# Mutating a minibinder against a Caldivirga glutaredoxin domain protein

The target is a glutaredoxin domain-containing protein from an unclassified Caldivirga.

Target sequence: MEYGKPYKQPGSVPVAVEFVIITAQWEVGIGLVRHYCRALINRGFRCRLMMINEDNAKDLLIRYGVREGIVKIPLILMINSGGVRVMSIDDLREFTRG

Starting minibinder: DTAIARAFNKAVASGKAKEAYKAAKNLKKTLNKLVKKAKKADKKGKKETRNEIIKNMIDFVDELQLGLSEFSLEDIVDLLGIKSKFLKKLLKAN

Modelled complex:
């Protein structure tokens, strides 16, 4: 429960979970996702904001953010030992409220 | 490679409608070639080729700073078509 687990362990950093957000400087919601990413970091999570022109970001977009030739951004990924979860902006908002 | 998108950006920034029109046509022609290649790759099941074309599209969208949260190659080609028609009308008005 605790780990395997989550972040409930006393400790500064829950290294088991990382958030990756892929977007562009010109995308209208970038301020909002930047805010959520900062809030997650302040709570001890790892959060990385990546831009779509980065090679690693393109690989993630191809894998998780393209359907029928259509790219959607922001792409929000929650990564842990169990895999990768694609989150909506609403999912991210609810997570950052806790 | 996005050199043709940078040329388009420079031509638009110059304020010279003839240069912007020519650059828009060239960029649209290049992106249409990518649309055709993507369709061919999809039909033949060449996933790696399709993925490289999508990566190229992403670079074009980023260079052009399109404010779209959702996009395809066809969307970009359509936008350039609208822009080139507008520029052509400006040239005829002069």
């Amino acid at each position: 429960m605790e780990y395997g687990k989550p972040y409930k362990q006393p400790g500064s950093v829950p290294v088991a979970v990382e958030f990756v957000i892929i977007t562009a400087q010109w995308e209208v919601g970038i301020g909002l996702v930047r805010h959520y990413c900062r809030a997650l970091i302040n709570r001890g999570f790892r959060c990385r904001l990546m831009m779509i022109n980065e090679d690693n970001a393109k690989d993630l977009l191809i894998r998780y953010g393209v359907r029928e030739g259509i790219v959607k951004i922001p792409l929000i990924l929650m990564i842990n030992s169990g895999g990768v979860r694609v989150m909506s902006i609403d999912d991210l908002r609810e997570f950052t409220r806790g | 490679d996005t050199a043709i998108a940078r040329a388009f950006n420079k031509a638009v920034a110059s304020g010279k409608a003839k240069e912007a029109y020519k650059a828009a046509k060239n960029l649209k022609k290049t992106l249409n070639k990518l649309v055709k290649k993507a369709k061919k790759a999809d039909k033949k099941g060449k996933k790696e080729t399709r993925n490289e074309i999508i990566k190229n599209m992403i670079d074009f969208v980023d260079e052009l700073q399109l404010g779209l949260s959702e996009f395809s190659l066809e969307d970009i080609v359509d936008l350039l078509g609208i822009k080139s028609k507008f520029l052509k009308k400006l040239l005829k008005a002069n």

All structures and binding outcomes here are computer predictions, not measurements.

## 1. R50P

Arg50, in the binder's third helix, only grazes the target's Val66 and Gly69. With proline there, predicted binding is far weaker, and no reliable pose emerges. Proline lacks the backbone NH that a helix needs for hydrogen bonding, so it probably distorts this target-facing helix. The starting design remains the running best.

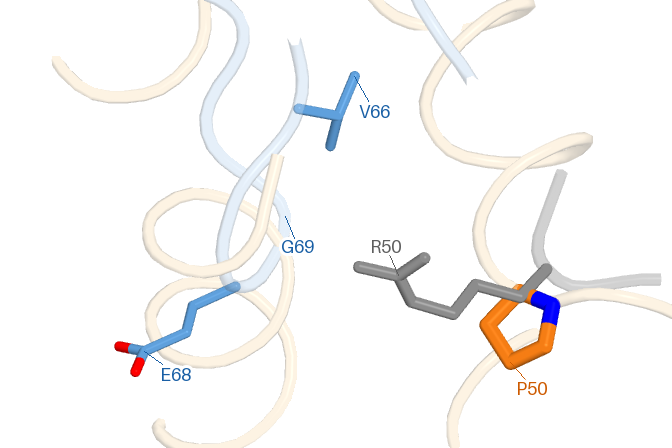
R50P overlaid on the earlier pose near target Val66, Glu68 and Gly69, with the old side chain gray, the new one orange and target residues blue. Dashes in these pictures mark polar contacts in a single prediction; the description keeps to bonds found in a majority of the models.

## 2. L66Y+G67W+S69V

All three mutations lie in one binder loop. Leu66 has no steady target contact, Gly67 brushes the target's Trp26, and Ser69 hydrogen-bonds to target Glu27 and pairs backbones with target Ile73.

The modelled interaction gets much weaker, with no dependable pose. Valine cannot replace the serine hydroxyl, and two large rings may crowd the loop, but the effects cannot be separated.

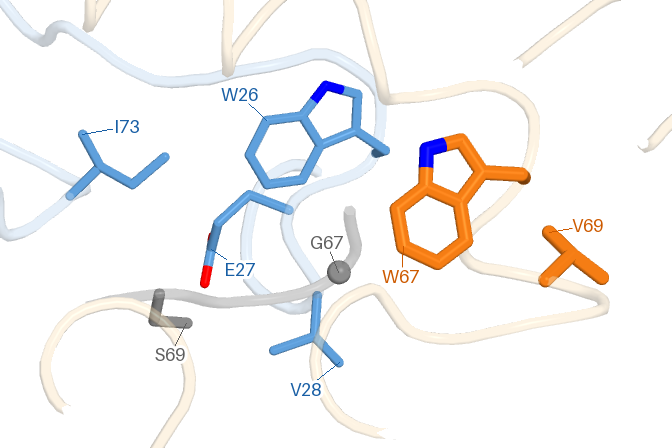
S69V and G67W overlaid on the earlier pose, with target Trp26, Glu27, Val28 and Ile73.

## 3. N51D+S69R+L91I

Binder Asn51, in the third helix, rests against target Ile62, while loop residue Ser69 bonds to target Glu27 and Ile73. Leu91, in the binder's fifth helix, has no steady contact. Predicted binding is stronger, and this design becomes the running best, carrying all three mutations forward.

Arg69 keeps the backbone bond, forms a salt bridge with target Glu27, and lies against both Glu27 and Val28. Asp51 still touches target Ile62, Ile91 makes no steady contact, and binder Asp59 now packs against target Lys58. A long cation beside a glutamate is a plausible source of the gain, though it is not tested alone.

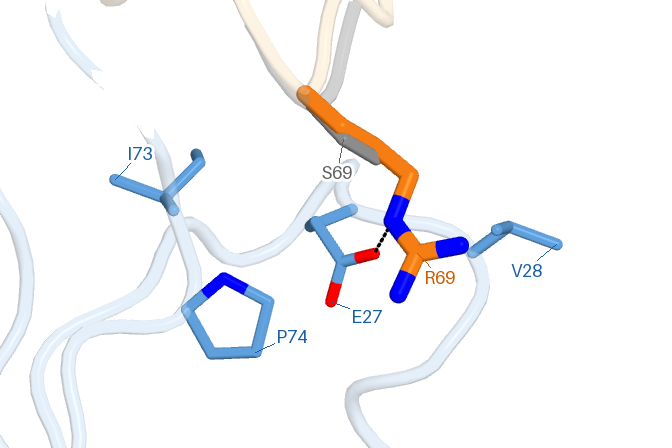
S69R with target Glu27, Val28, Ile73 and Pro74.

## 4. K55F+R69K+E70D

Binder Lys55, in the third helix, touches target Lys58 and Ile62 and forms a salt bridge with target Asp59. Binder Arg69 pairs with target Glu27, and Glu70, on the binder's strand, lies against target Ile70 and Lys72.

This design is expected to be a much weaker binder and cannot be placed with confidence. Phenylalanine removes a charge pair, while the other two mutations keep their charges but shorten their reach. Any of these could contribute.

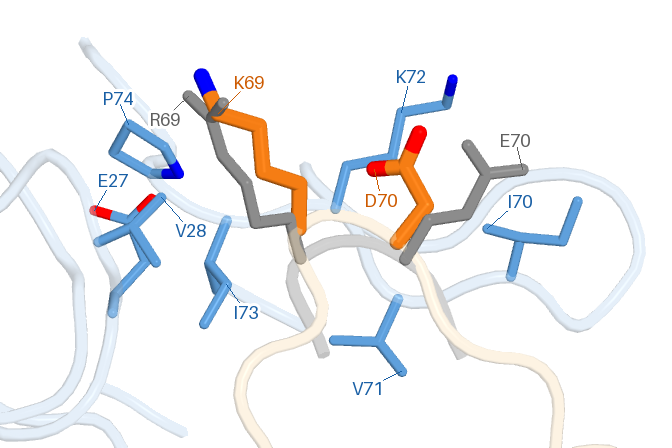
R69K and E70D with target Glu27, Val28 and Ile70 through Pro74.

## 5. D51N

Binder Asp51, which touches target Ile62, reverts to asparagine. Predicted binding is about the same, and the running best keeps Asp51.

Asn51 makes the same contact, although binder Asp59 stops packing against target Lys58. Neither that packing nor the charge at position 51 seems important, which points to the other two mutations as the source of design 3's gain.

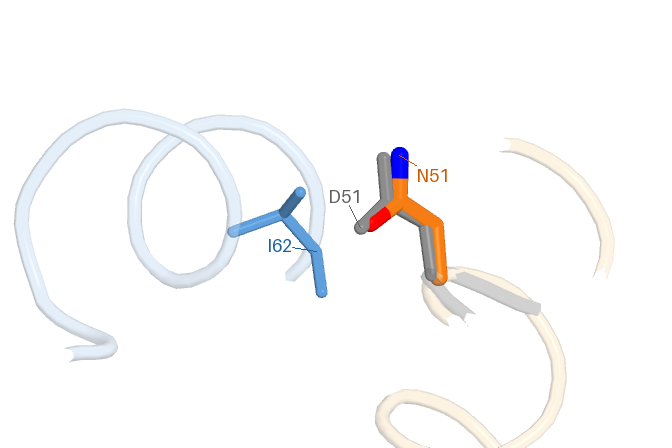
D51N beside target Ile62.

## 6. D59E

In the third helix, binder Asp59 packs against target Lys58 and forms a salt bridge with it. Lengthening it to glutamate makes the modelled interaction weaker.

Glu59 keeps the salt bridge but loses the packing. Design 5 lost that packing at no evident cost, so it is an incomplete explanation. The shorter aspartate may simply hold its charge in a better position.

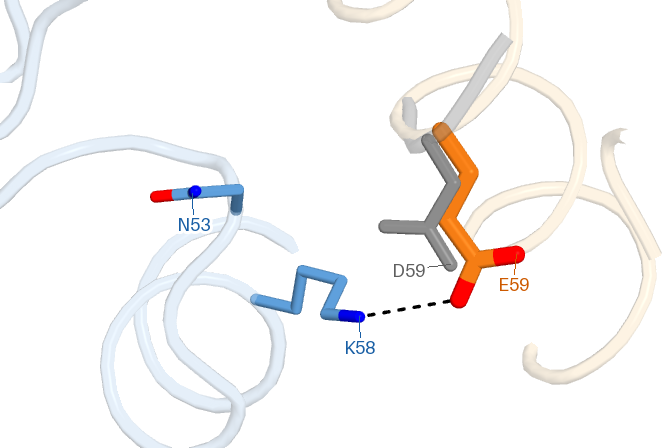
D59E with target Asn53 and Lys58.

## 7. D51V+D62E+F71L

Binder Asp51 touches target Ile62. Further along the helix, Asp62 hydrogen-bonds to target Trp26 and touches target Ile52. On the binder's strand, Phe71 pairs backbones with target Val71 and packs against target Val71 and Ile73.

Predicted binding is far weaker, without a trustworthy pose. A longer acid could misalign the hydrogen bond, and leucine may cover the hydrophobic patch less fully than a ring, but neither is isolated.

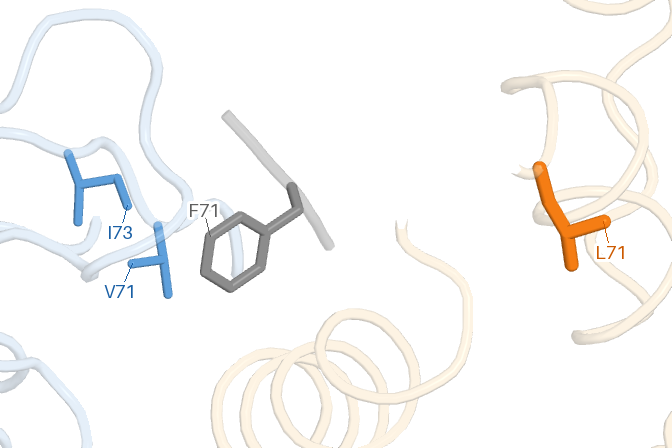
F71L overlaid on the earlier pose, with target Val71 and Ile73.

## 8. R69Y

The binder's Arg69 has a salt bridge to target Glu27, packing against Glu27 and Val28, and a backbone bond to target Ile73. The tyrosine version is expected to be a weaker binder.

Tyr69 preserves the packing and backbone bond but cannot form the salt bridge. Binder Ile58 also loses contact with target Val71, and binder Asp59 its packing on target Lys58. Since arginine fares better than tyrosine here, charge probably adds something that bulk alone does not.

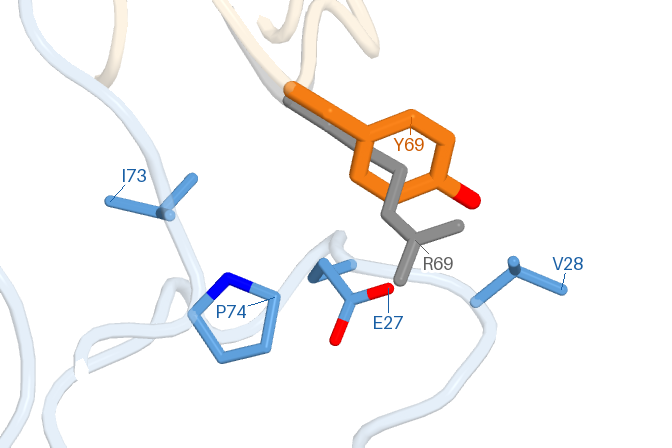
R69Y with target Glu27, Val28, Ile73 and Pro74.

## 9. I54M+V61A+Q65S

Binder Ile54, in the third helix, packs against target Ile62 and Val66. Val61 in that helix and Gln65 in the following loop both touch target Trp26.

The modelled interaction becomes much weaker, and the pose is uncertain. Shrinking two neighbours of the tryptophan may leave its ring poorly covered, though the flexible methionine could also contribute.

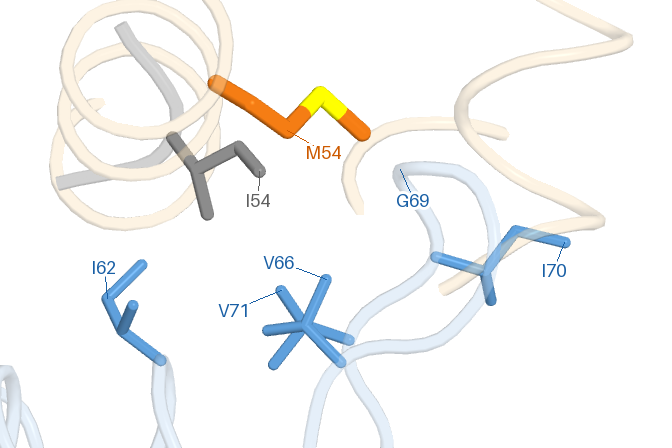
I54M overlaid on the earlier pose, with target Ile62, Val66 and Gly69 through Val71.

## 10. I58Y+L68F+F71L

Binder Ile58 reaches from the third helix to target Ile52, Lys58, Leu61 and Val71. Loop residue Leu68 only skims target Trp26 and Ile73, while strand residue Phe71 sits against target Val71 and Ile73.

Predicted binding is much weaker, and no convincing pose is found. Tyrosine may be too large for the site that isoleucine fills. F71L also appeared in design 7, but with other mutations both times, so its own cost is unknown.

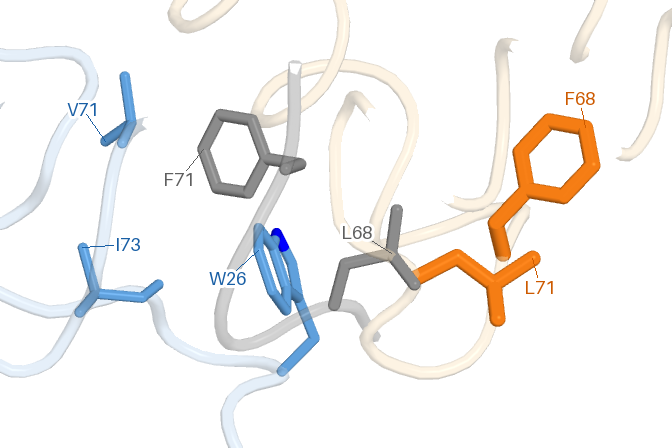
F71L and L68F overlaid on the earlier pose, with target Trp26, Val71 and Ile73.

## 11. K55R+D59A+V61G

In the binder's third helix, Lys55 forms a salt bridge with target Asp59, the binder's own Asp59 forms one with target Lys58, and Val61 touches target Trp26.

The result is expected to be a far weaker binder, with no reliable placement. Arginine keeps the positive charge, but alanine removes a charge pair, and glycine both removes packing and tends to loosen helices. These losses may add up.

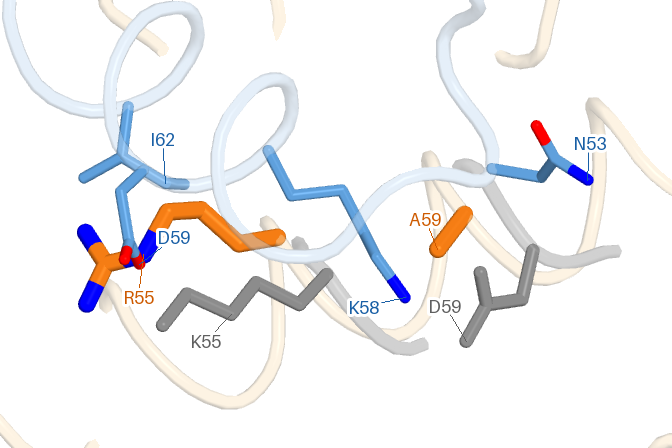
K55R and D59A overlaid on the earlier pose, with target Asn53, Lys58, Asp59 and Ile62.

## 12. Q65N

Gln65, in the binder loop, lies against target Trp26, and asparagine is the same amide one carbon shorter. The modelled interaction gets stronger, so Q65N joins the running best.

Asn65 still touches the tryptophan, and the contact changes appear elsewhere. Leu73, in the binder's fourth helix, gains a backbone hydrogen bond to target Gly69 and packs against target Gly69 and Val71. Meanwhile, binder Ile54, Met57 and Ile58 lose contact with target Val66, Val71 and Lys58, respectively. The shorter amide may let the binder settle differently, extending its backbone pairing with the target.

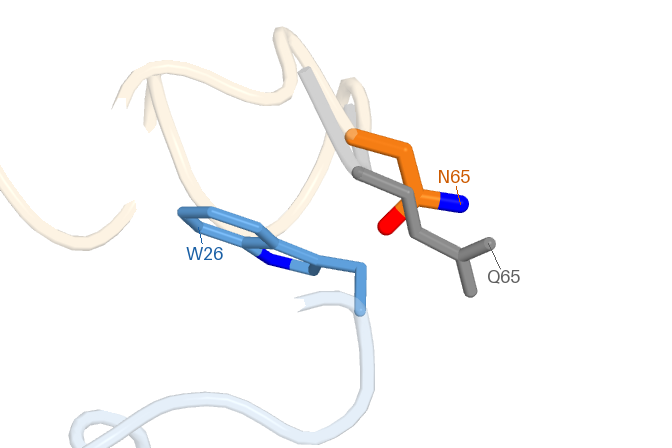
Q65N beside target Trp26.

## 13. I54T+L73G+E74S

Binder Ile54 touches target Ile62. In the binder's fourth helix, Leu73 bonds to target Gly69 and packs against it and Val71, while Glu74 just brushes Gly69.

Predicted binding is far weaker, leaving no credible pose. Glycine could still make a backbone bond, but it has no side chain to pack, and threonine is less hydrophobic than isoleucine. Lost nonpolar contact is a reasonable guess.

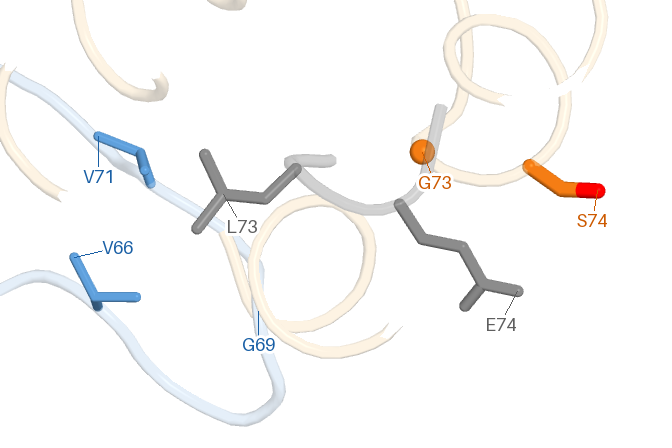
L73G and E74S overlaid on the earlier pose, with target Val66, Gly69 and Val71.

## 14. D62M+L68R+L73S

Binder Asp62 hydrogen-bonds to target Trp26 and touches target Ile52. Binder Leu68 grazes Trp26, and Leu73 meets target Gly69 and Val71.

The modelled interaction gets far weaker, and its geometry is unresolved. Methionine gives up the carboxylate that can accept a hydrogen bond, while two leucines become polar. Each change is a possible cause.

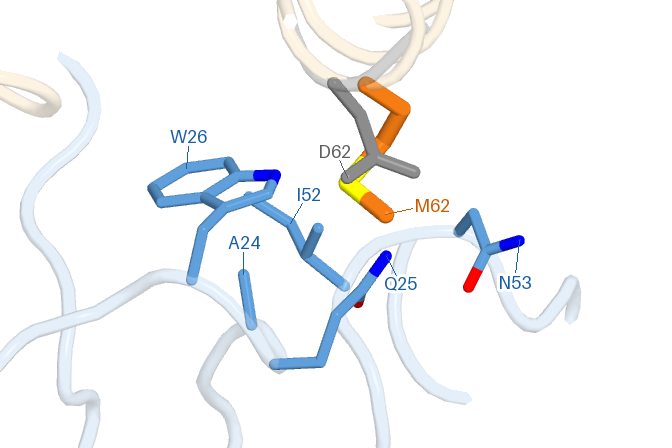
D62M with target Ala24, Gln25, Trp26, Ile52 and Asn53.

## 15. I4M+R69S+F71Y

Ile4, in the binder's first helix, has no steady target contact. Binder Arg69 pairs with target Glu27 and Ile73, and Phe71 bonds to and packs against target Val71.

This design is expected to be a much weaker binder, with no dependable pose. Serine removes the salt bridge, and tyrosine brings a hydroxyl to a nonpolar site. However, the starting design held a pose with Ser69, so that reversion is unlikely to be the whole explanation.

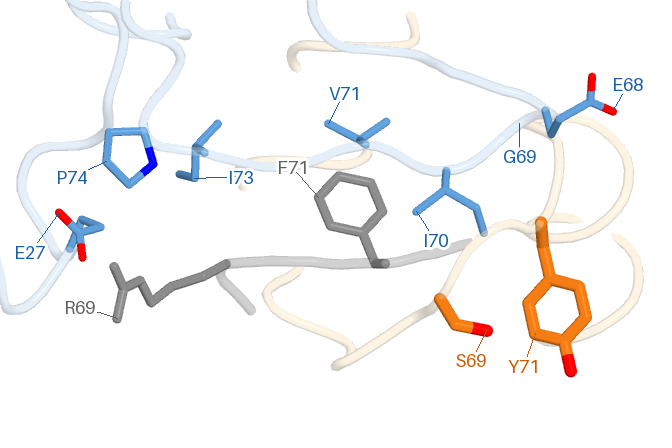
R69S and F71Y overlaid on the earlier pose, with target Glu27, Val71, Ile73 and their neighbours.

## 16. N65E

Binder Asn65, in the loop against target Trp26, becomes glutamate. Predicted binding is much weaker, and no reliable pose remains.

Glutamine is about the same size and supported a pose, so charge is the likelier problem. A carboxylate may be costly to bury against the ring, or be repelled by the target's neighbouring Glu27.

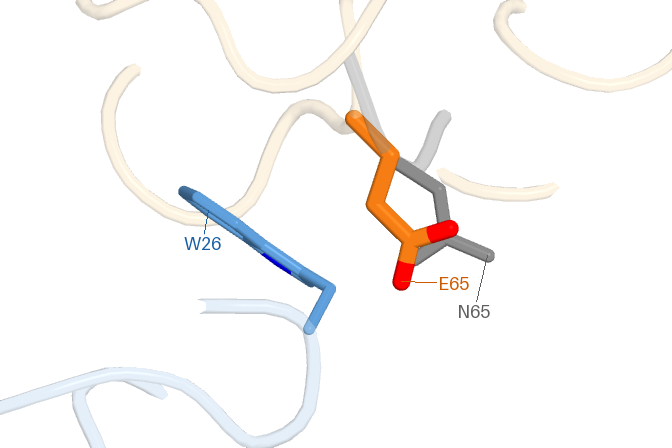
N65E overlaid on the earlier pose beside target Trp26.

## 17. I4M

Binder Ile4, in the first helix and without steady target contact, now changes alone. The modelled interaction gets much weaker.

Met4 makes no steady contact either, yet the shifts of design 12 reverse. Binder Leu73 loses its bond and packing, while Ile54, Met57 and Ile58 regain their former partners. An indirect effect on the binder's fold is possible, but the contacts do not explain so large a drop. Design 15 also carried I4M, so its result cannot be pinned on R69S or F71Y.

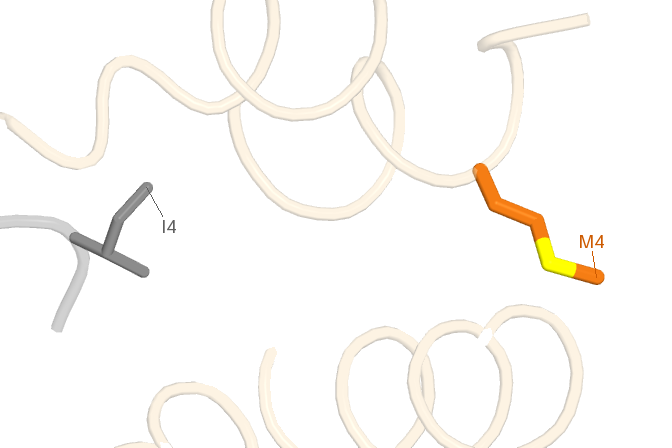
I4M with the old binder overlaid on the new pose and no target residue close enough to draw.

## What the target wants from a binder

The best overall is design 12, carrying N51D+Q65N+S69R+L91I. Its predicted binding is far stronger than the starting design's, and its interface is modelled with confidence.

Final sequence: DTAIARAFNKAVASGKAKEAYKAAKNLKKTLNKLVKKAKKADKKGKKETRDEIIKNMIDFVDELNLGLREFSLEDIVDLLGIKSKFLKKLIKAN

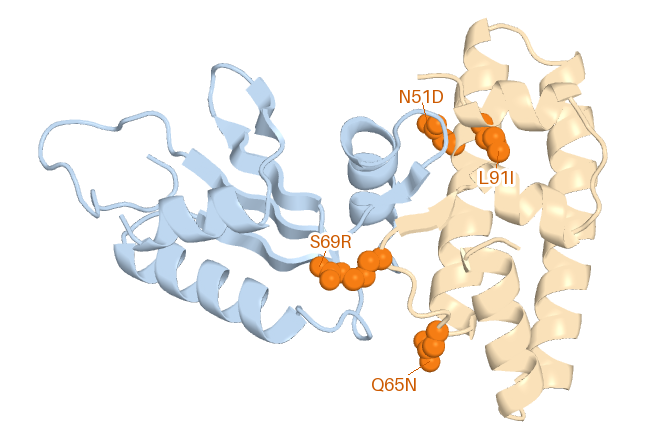
The final complex, with the target pale blue, the binder pale orange and side chains that differ from the start as orange spheres.

The predictions favor a binder that lays a helix across the target's Ile52, Leu61 and Ile62 and pairs backbones with its Gly69, Val71 and Ile73. Single mutations give the clearest preferences on the binder: a short neutral amide at 65 against target Trp26, arginine over tyrosine at 69 opposite target Glu27, and aspartate over glutamate at 59 opposite target Lys58. Position 51 accepts either aspartate or asparagine.

Support for the other positions comes from contacts and combined mutations, so it is less certain. The favored binder keeps nonpolar Ile54, Ile58 and Val61 on its helix, Phe71 and Leu73 against target Val71, and Glu70 beside target Lys72. Its Asp62 hydrogen-bonds to target Trp26, and its Lys55 pairs with target Asp55 and Asp59.

The predictions argue against proline at binder position 50, glutamate at 65 and, more tentatively, shrinking the nonpolar contacts or crowding the loop with rings. They also favor keeping Ile4, since even a residue away from the interface can change the modelled interaction greatly.